A nanobody against the iron/manganese-binding protein SitA

The target is SitA, the periplasmic binding protein of an iron/manganese transport system in Enterobacterales: MPILIKPRLPKPLPPLRKQIAELPENQRWMVTSEGAFSYLARDLGLKELYLWPINADQQGTPQQVRKVVDMVKKNHIPAVFSESTISDKPARQVARETGAHYGGVLYVDSLSTENGPVPTYIDLLKVTTSTLVQGIKAGKREK

The starting binder is a nanobody of 112 residues: EVQLVESGGGLVQAGGSLRLSCVASGITIEYHLLAWYRQPPGNERDWVATILDDSIRYADSVKGRFTVSRDNAKNTLYLQMNSLEPEDTATYYCWDMNFDIWGQGTLVTVSS

Here is the predicted structure of the unmutated complex.
């Protein structure tokens, strides 16, 4: 059974939503390998797409990859991302097969101690939002 | 292509100063979490400092001696190192968390 920690309600979430809202609505997608970001996607106003749900028995099957590839192509999704806790190979495969930009790494449970770079969940949200926005913008410009 | 390139390392006497630079290309670093790490000879990489937005944090061992700054127009991260001690001898790396990419490192040697 996975341990899911609900994010604390961060005070800076409205500025993060504003960054997302500057993107065209049809580009506001969070495409990942595992469905670990549902609360964040909802809170930032992003549509979620993933290869497998959290705790899936099988991960990265040809059928899972095909479904996401078809959706990325159908919706002209500009970027896909990988997660820090799992292999980046499935996300990079989706990017290769669709022409979408590979936008970088999303961090799931990557808090550091106070003697490290990311001691709070708010810091993590800022990094994640920056990665999403810049990846989506880069995918739009690569054409 | 995304790249980070450190420079400014060298040999310096204890008590001296150096300024390191980390130039980014292929990405805009303005909103990224950027960090300096160092790897002393024969040891693992240790966190030195982080900048995220206007927030800068330092490891206890370097507080008051090291200063991080960022020049968004030059897409460059800096580490100003003052009052250097032999224990600061290490290869210094910059890290962009958003892309999980490291520079090649720049060697700093502090002699007694």
């Amino acid at each position: 059974m996975p341990i899911l920690i609900k994010p604390r309600l961060p005070k800076p979430l409205p500025p993060l939503r504003k960054q997302i809202a500057e993107l065209p609505e049809n580009q506001r997608w969070m495409v990942t390998s595992e469905g670990a970001f549902s609360y964040l996607a909802r809170d930032l106003g992003l549509k979620e797409l993933y290869l497998w749900p959290i705790n899936a028995d099988q991960q990265g099957t040809p059928q899972q990859v095909r479904k996401v590839v078809d959706m990325v192509k159908k919706n002209h999704i500009p970027a896909v991302f990988s997660e820090s806790t799992i292999s980046d190979k499935p996300a990079r495969q989706v990017a290769r097969e669709t022409g979408a930009h590979y936008g970088g790494v999303l961090y799931v449970d990557s808090l550091s101690t106070e003697n490290g770079p990311v001691p709070t969940y708010i810091d993590l949200l800022k990094v994640t939002t920056s990665t999403l926005v810049q990846g989506i913008k880069a995918g739009k410009r690569e054409k | 292509e995304v790249q980070l390139v450190e420079s400014g390392g060298g040999l310096v006497q204890a008590g001296g100063s150096l300024r390191l630079s980390c130039v980014a290309s292929g990405i805009t670093i303005e909103y990224h979490l950027l960090a300096w790490y160092r790897q002393p000879p024969g040891n693992e990489r240790d966190w030195v400092a982080t900048i995220l937005d206007d927030s800068i944090r330092y490891a206890d061992s370097v507080k008051g001696r090291f200063t991080v700054s960022r020049d968004n127009a030059k897409n460059t991260l800096y580490l100003q190192m003052n009052s250097l001690e032999p224990e600061d001898t290490a290869t210094y790396y910059c890290w962009d968390m958003n892309f999980d990419i490291w520079g090649q490192g720049t060697l700093v040697t502090v002699s007694s």

The site combines one face of a target helix, including K126, V127, S130, T131 and Q134, with two loop stretches, Y102 to Y107 and E114 to P119. The nanobody's CDR3 lies between the helix and the first stretch. Its CDR1 and CDR2 reach both the helix and the second stretch, where framework residue W47 also rests. Numbering runs sequentially along each chain and follows no antibody scheme.

All structures and binding changes here come from computational prediction, and none is measured. Each design is built on, and compared with, the best one so far, called the working design.

The first design makes the substitution D100N in CDR3, where the aspartate only grazes target V105 and Y107. The change is predicted to be advantageous, and N100 enters the working design. The asparagine settles against V105. It has nearly the shape of aspartate without the charge, so it probably pays less for sitting beside a nonpolar side chain.

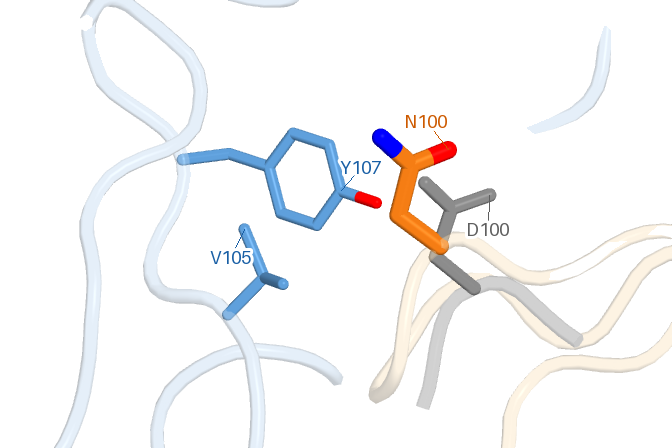
D100N beside target V105 and Y107, with the old side chain gray, the new one orange and target residues blue. Dashes in these pictures mark polar contacts in a single prediction; the text goes by what most predictions agree on, which may be fewer bonds.

M97W alters a CDR3 methionine that lies against target Y107, V118 and V127 and hydrogen-bonds to Y107 through its backbone. This is expected to hurt badly, and M97 stays. The variant has no reliable bound arrangement from which to read contacts. A likely explanation is that a slim, flexible chain fits among these hydrophobic residues where a broad, rigid indole cannot.

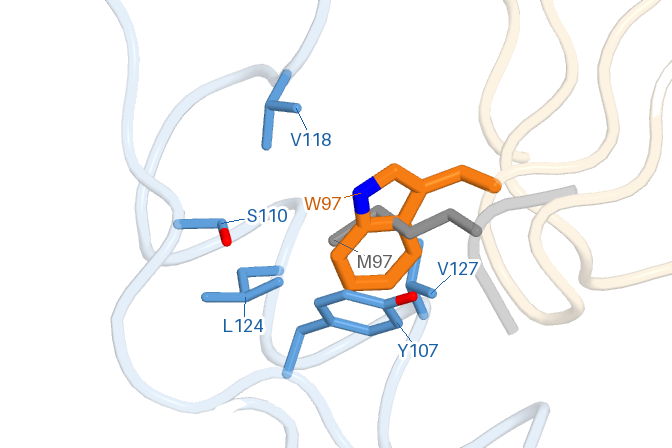
M97W with target Y107, S110, V118, L124 and V127.

N100F replaces the asparagine resting on target V105. The modelled interaction gets much weaker, so the asparagine is kept. The phenyl ring touches both V105 and Y107, and contacts change elsewhere: binder H32, L52 and N98 gain partners, while binder Y31 leaves target Q134 and binder F99 leaves target Y102. The ring may be unsettling the surrounding fit, which added contacts do not make up for.

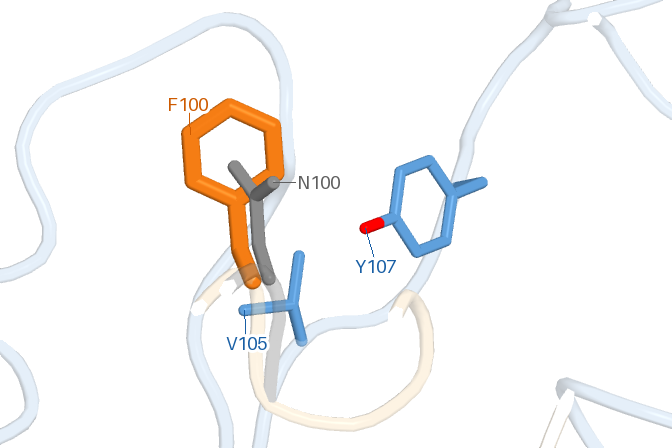
N100F with target V105 and Y107.

R57L and F99P come together. In CDR2, R57 hydrogen-bonds to the backbone of target E114 and G116 and leans on P119, while in CDR3, F99 covers target Y102, G103 and G104. The pair is computed to be strongly unfavorable and is dropped. The model cannot place this variant with confidence. Leucine cannot make arginine's side-chain hydrogen bonds, and proline constrains the CDR3 backbone, so either could be responsible.

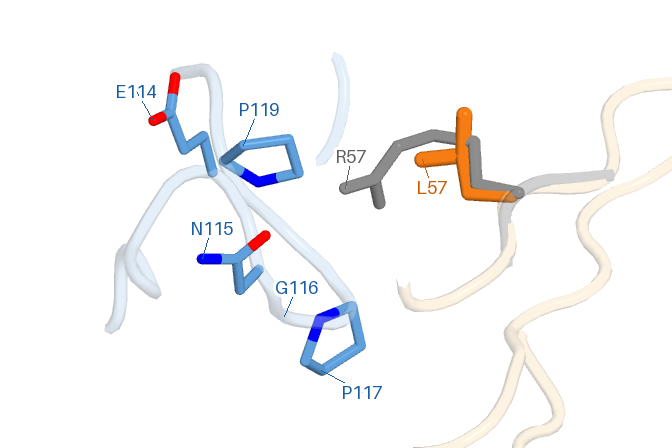
R57L, laid onto the earlier design's pose, with target E114, N115, G116, P117 and P119.

L52F changes a CDR2 leucine that touches K126 on the target helix. It is predicted to improve binding and is carried forward. The phenylalanine keeps K126 and also reaches V127 and S130. A flat ring plausibly lies along this helix face, including the hydrocarbon part of the lysine, better than a branched leucine does.

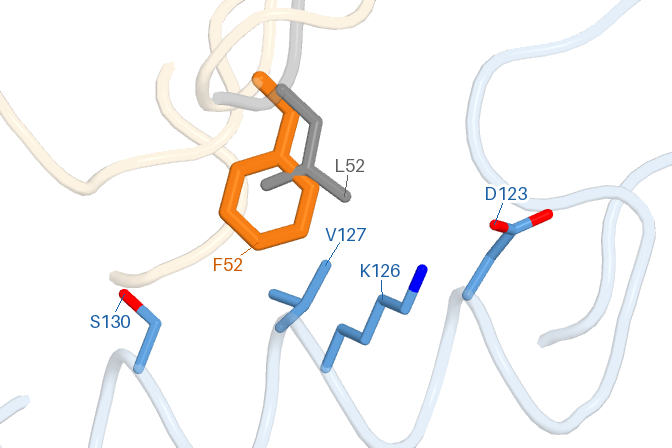
L52F with target D123, K126, V127 and S130.

The next design combines Y31L and F99L. In CDR1, Y31 rests on target Q134 and bonds to S130 through its backbone, and F99 covers target Y102 to G104. Together the substitutions are predicted to be damaging, and neither is kept. L31 preserves both of the tyrosine's interactions, but L99 only brushes G103, G104 and V105, and binder L33 loses target P117. The poorer coverage at position 99 makes it the likelier cause, although the two effects are not separated.

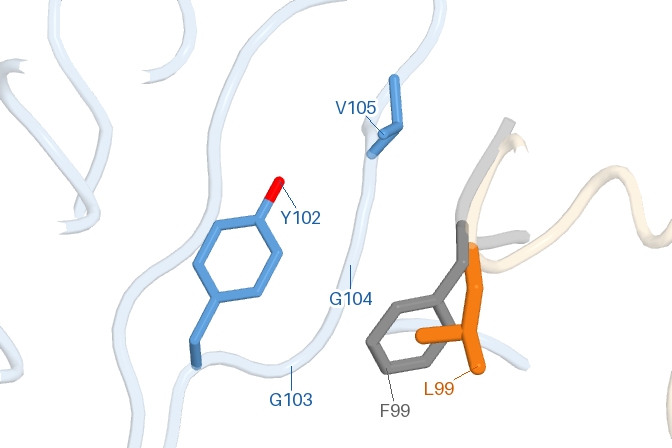
F99L with target Y102, G103, G104 and V105.

W95I replaces the tryptophan at the base of CDR3, which touches target P117. The modelled interaction gets weaker, and W95 remains. The isoleucine makes no lasting contact with the target. Binder L33 trades P117 for Y107 and P119, binder T50 gains a hydrogen bond to the P117 backbone, and binder M97 loses V118 and V127. These shifts suggest that the tryptophan's bulk helps hold its neighbors in position.

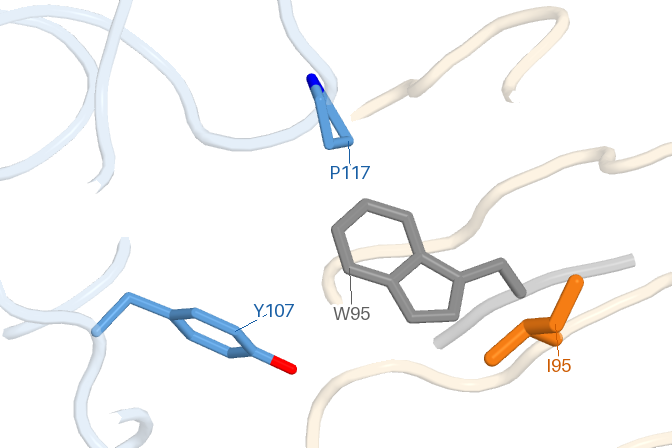
W95I with target Y107 and P117.

F99Y adds a hydroxyl to the ring lying over target Y102, G103 and G104. The substitution is predicted to be tolerated with no clear gain, so the working design keeps F99. The tyrosine covers the same residues and adds hydrogen bonds to target H101 and the Y102 backbone. These may merely replace bonds the same groups would make with water.

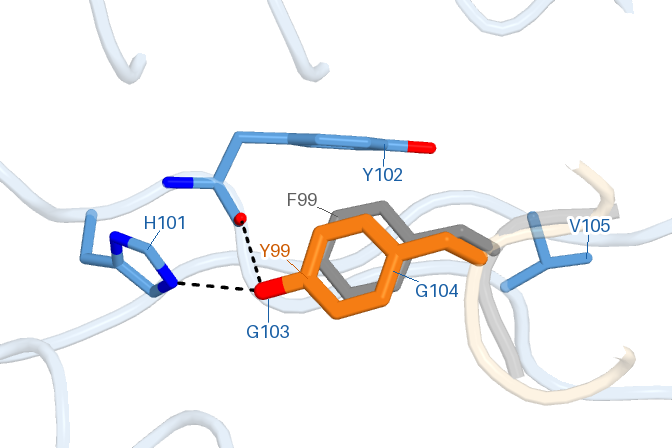
F99Y with target H101, Y102, G103, G104 and V105.

T50N and F99M are then made together, changing a CDR2 threonine that touches target P117 and the phenylalanine over target Y102 to G104. The combination is computed to be favorable, and both join the working design. N50 and M99 touch the same residues as their predecessors, while binder W95 loses its contact with P117. The contacts do not explain the gain, and neither substitution can be credited alone. The result does suggest that W95 need not touch P117 directly to be useful.

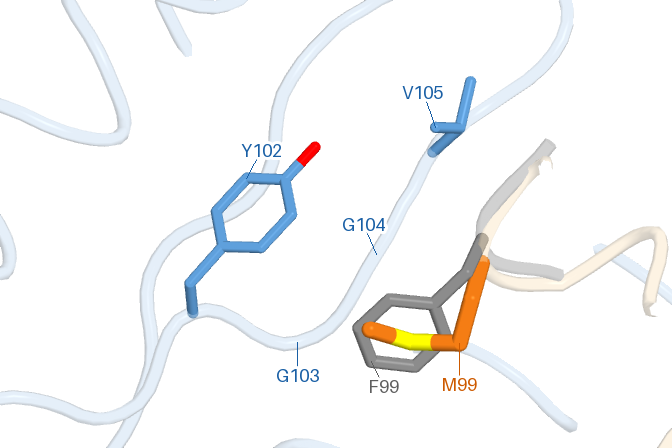
F99M with target Y102, G103, G104 and V105.

Y31R replaces the CDR1 tyrosine that rests on target Q134 and bonds to S130 through its backbone. Predicted binding is essentially unchanged, and Y31 stays. The arginine retains both interactions, as leucine does. Because the hydrogen bond belongs to the main chain, the identity of this side chain probably matters little.

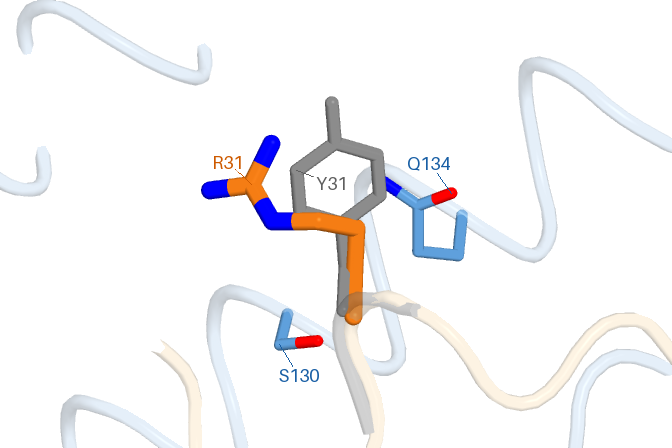
Y31R with target S130 and Q134.

F52H swaps the ring that lies on target K126, V127 and S130. It is expected neither to help nor to hurt, and F52 is retained. The histidine keeps K126 and V127 but not S130, and binder N98 gains a hydrogen bond to the V127 backbone. Since the smaller, more polar ring does about as well, a flat face over K126 and V127 seems more important than reaching S130.

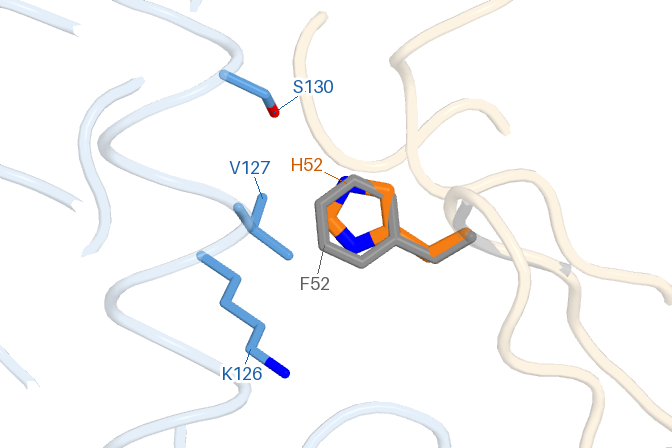
F52H with target K126, V127 and S130.

R57A cuts back the arginine that bonds to the backbone of target E114 and G116 and leans on P119. This is predicted to impair binding severely and is not adopted. The alanine has no stable contact, and the nanobody shifts on the target, with binder L33 and N50 losing P117 and binder F52 losing S130. The arginine appears to be an anchor, long enough to deliver hydrogen-bond donors to the loop's backbone carbonyls and so keep nearby contacts aligned.

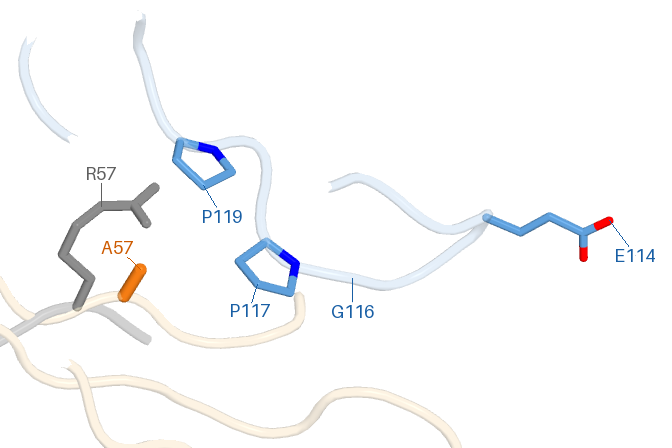
R57A with target E114, G116, P117 and P119.

N50F and R57Y change two CDR2 residues, the asparagine on target P117 and the arginine bonded to the same loop. The modelled interaction becomes far weaker, and both are discarded. F50 still touches P117, but Y57 loses the backbone bonds and only skims target D123. The nanobody shifts again. Binder R45 gains a backbone bond to target N115, while binder L33, F52 and M97 lose P117, S130 and V118, respectively. Losing the arginine could account for this, as with R57A, so the effect of F50 alone remains unknown.

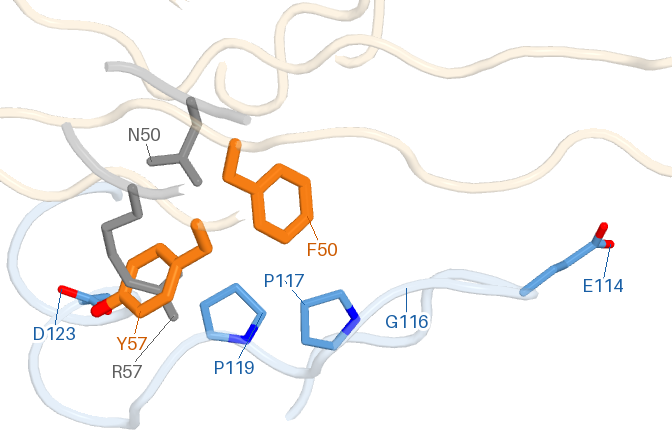
R57Y and N50F with target E114, G116, P117, P119 and D123.

N50T is paired with N98Q. N50 touches target P117, while N98 in CDR3 bonds backbone to backbone with target V105 and also hydrogen-bonds to S130 and T131. The pair is predicted to be highly damaging, and both asparagines stay. T50 keeps P117, and binder W95 regains it. Q98 holds the V105 backbone bond but merely rests against V127 and T131, without the hydrogen bonds to the helix. Binder M99 also loses G103, and binder N100 loses V105. Since threonine served at position 50 in earlier working designs, the likelier cause is glutamine's extra methylene misplacing the amide, though this is not isolated.

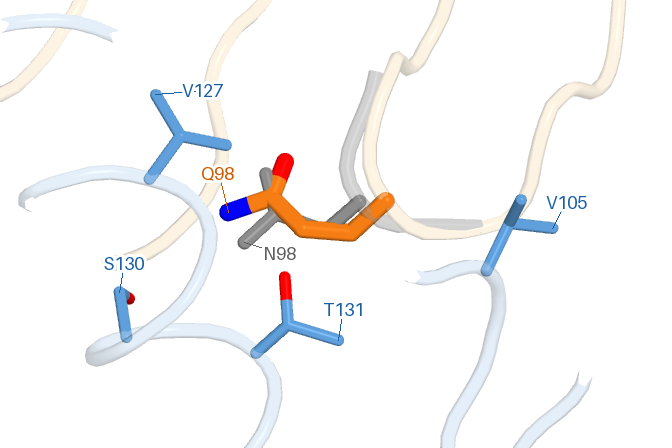
N98Q with target V105, V127, S130 and T131.

N100V replaces the CDR3 asparagine beside target V105. It is expected to hurt, and N100 is kept. The valine still touches V105, but binder N98 loses its hydrogen bond to target S130. Branching close to the backbone may nudge the loop out of line. As with phenylalanine, a more hydrophobic residue here brings no predicted benefit.

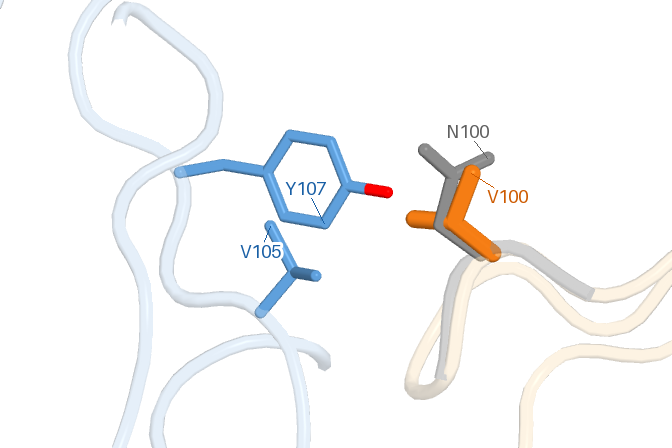
N100V with target V105 and Y107.

The best design overall carries T50N, L52F, F99M and D100N. It has a confidently modelled interface and is predicted to bind far better than the starting nanobody. Its sequence is: EVQLVESGGGLVQAGGSLRLSCVASGITIEYHLLAWYRQPPGNERDWVANIFDDSIRYADSVKGRFTVSRDNAKNTLYLQMNSLEPEDTATYYCWDMNMNIWGQGTLVTVSS

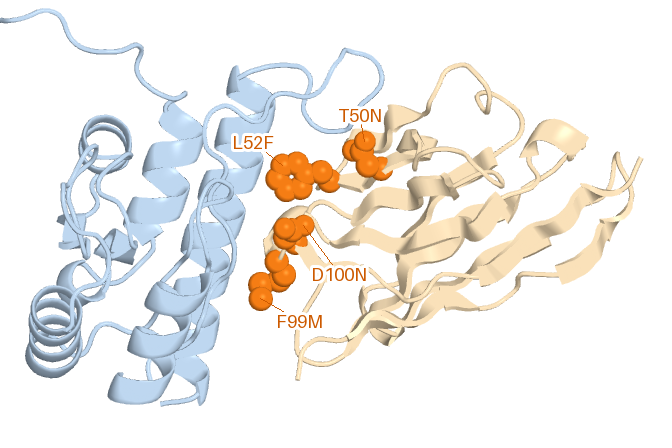
The whole final complex, with the target pale blue, the binder pale orange and side chains that differ from the start as orange spheres.

For this target, the predictions favor an interface carried by binder positions 57, 97 and 98. They call for arginine at 57 to bond to the backbone of target E114 and G116, and a slim hydrophobic chain such as methionine at 97 among target Y107, V118 and V127. Less certainly, they call for asparagine at 98, linking target V105 to S130 and T131.

Around that core, they favor a flat ring at binder position 52 over target K126 and V127, a bulky tryptophan at 95, and a small neutral amide at 100 beside target V105. Position 99 should cover target Y102 to G104. Phenylalanine and tyrosine are comparable there, and methionine is favored in combination with N50. Position 31 accepts tyrosine or arginine, and binder L33 and W47, which flank target P117, are untested.

The predictions argue against removing the arginine at 57, crowding 97 with tryptophan, shrinking 95 to isoleucine, or placing aspartate, valine or phenylalanine at 100. Glutamine at 98 and leucine or proline at 99 are also suspect, though each appears only in a paired substitution. New contacts are not enough by themselves, and are expected to help only when the existing fit survives.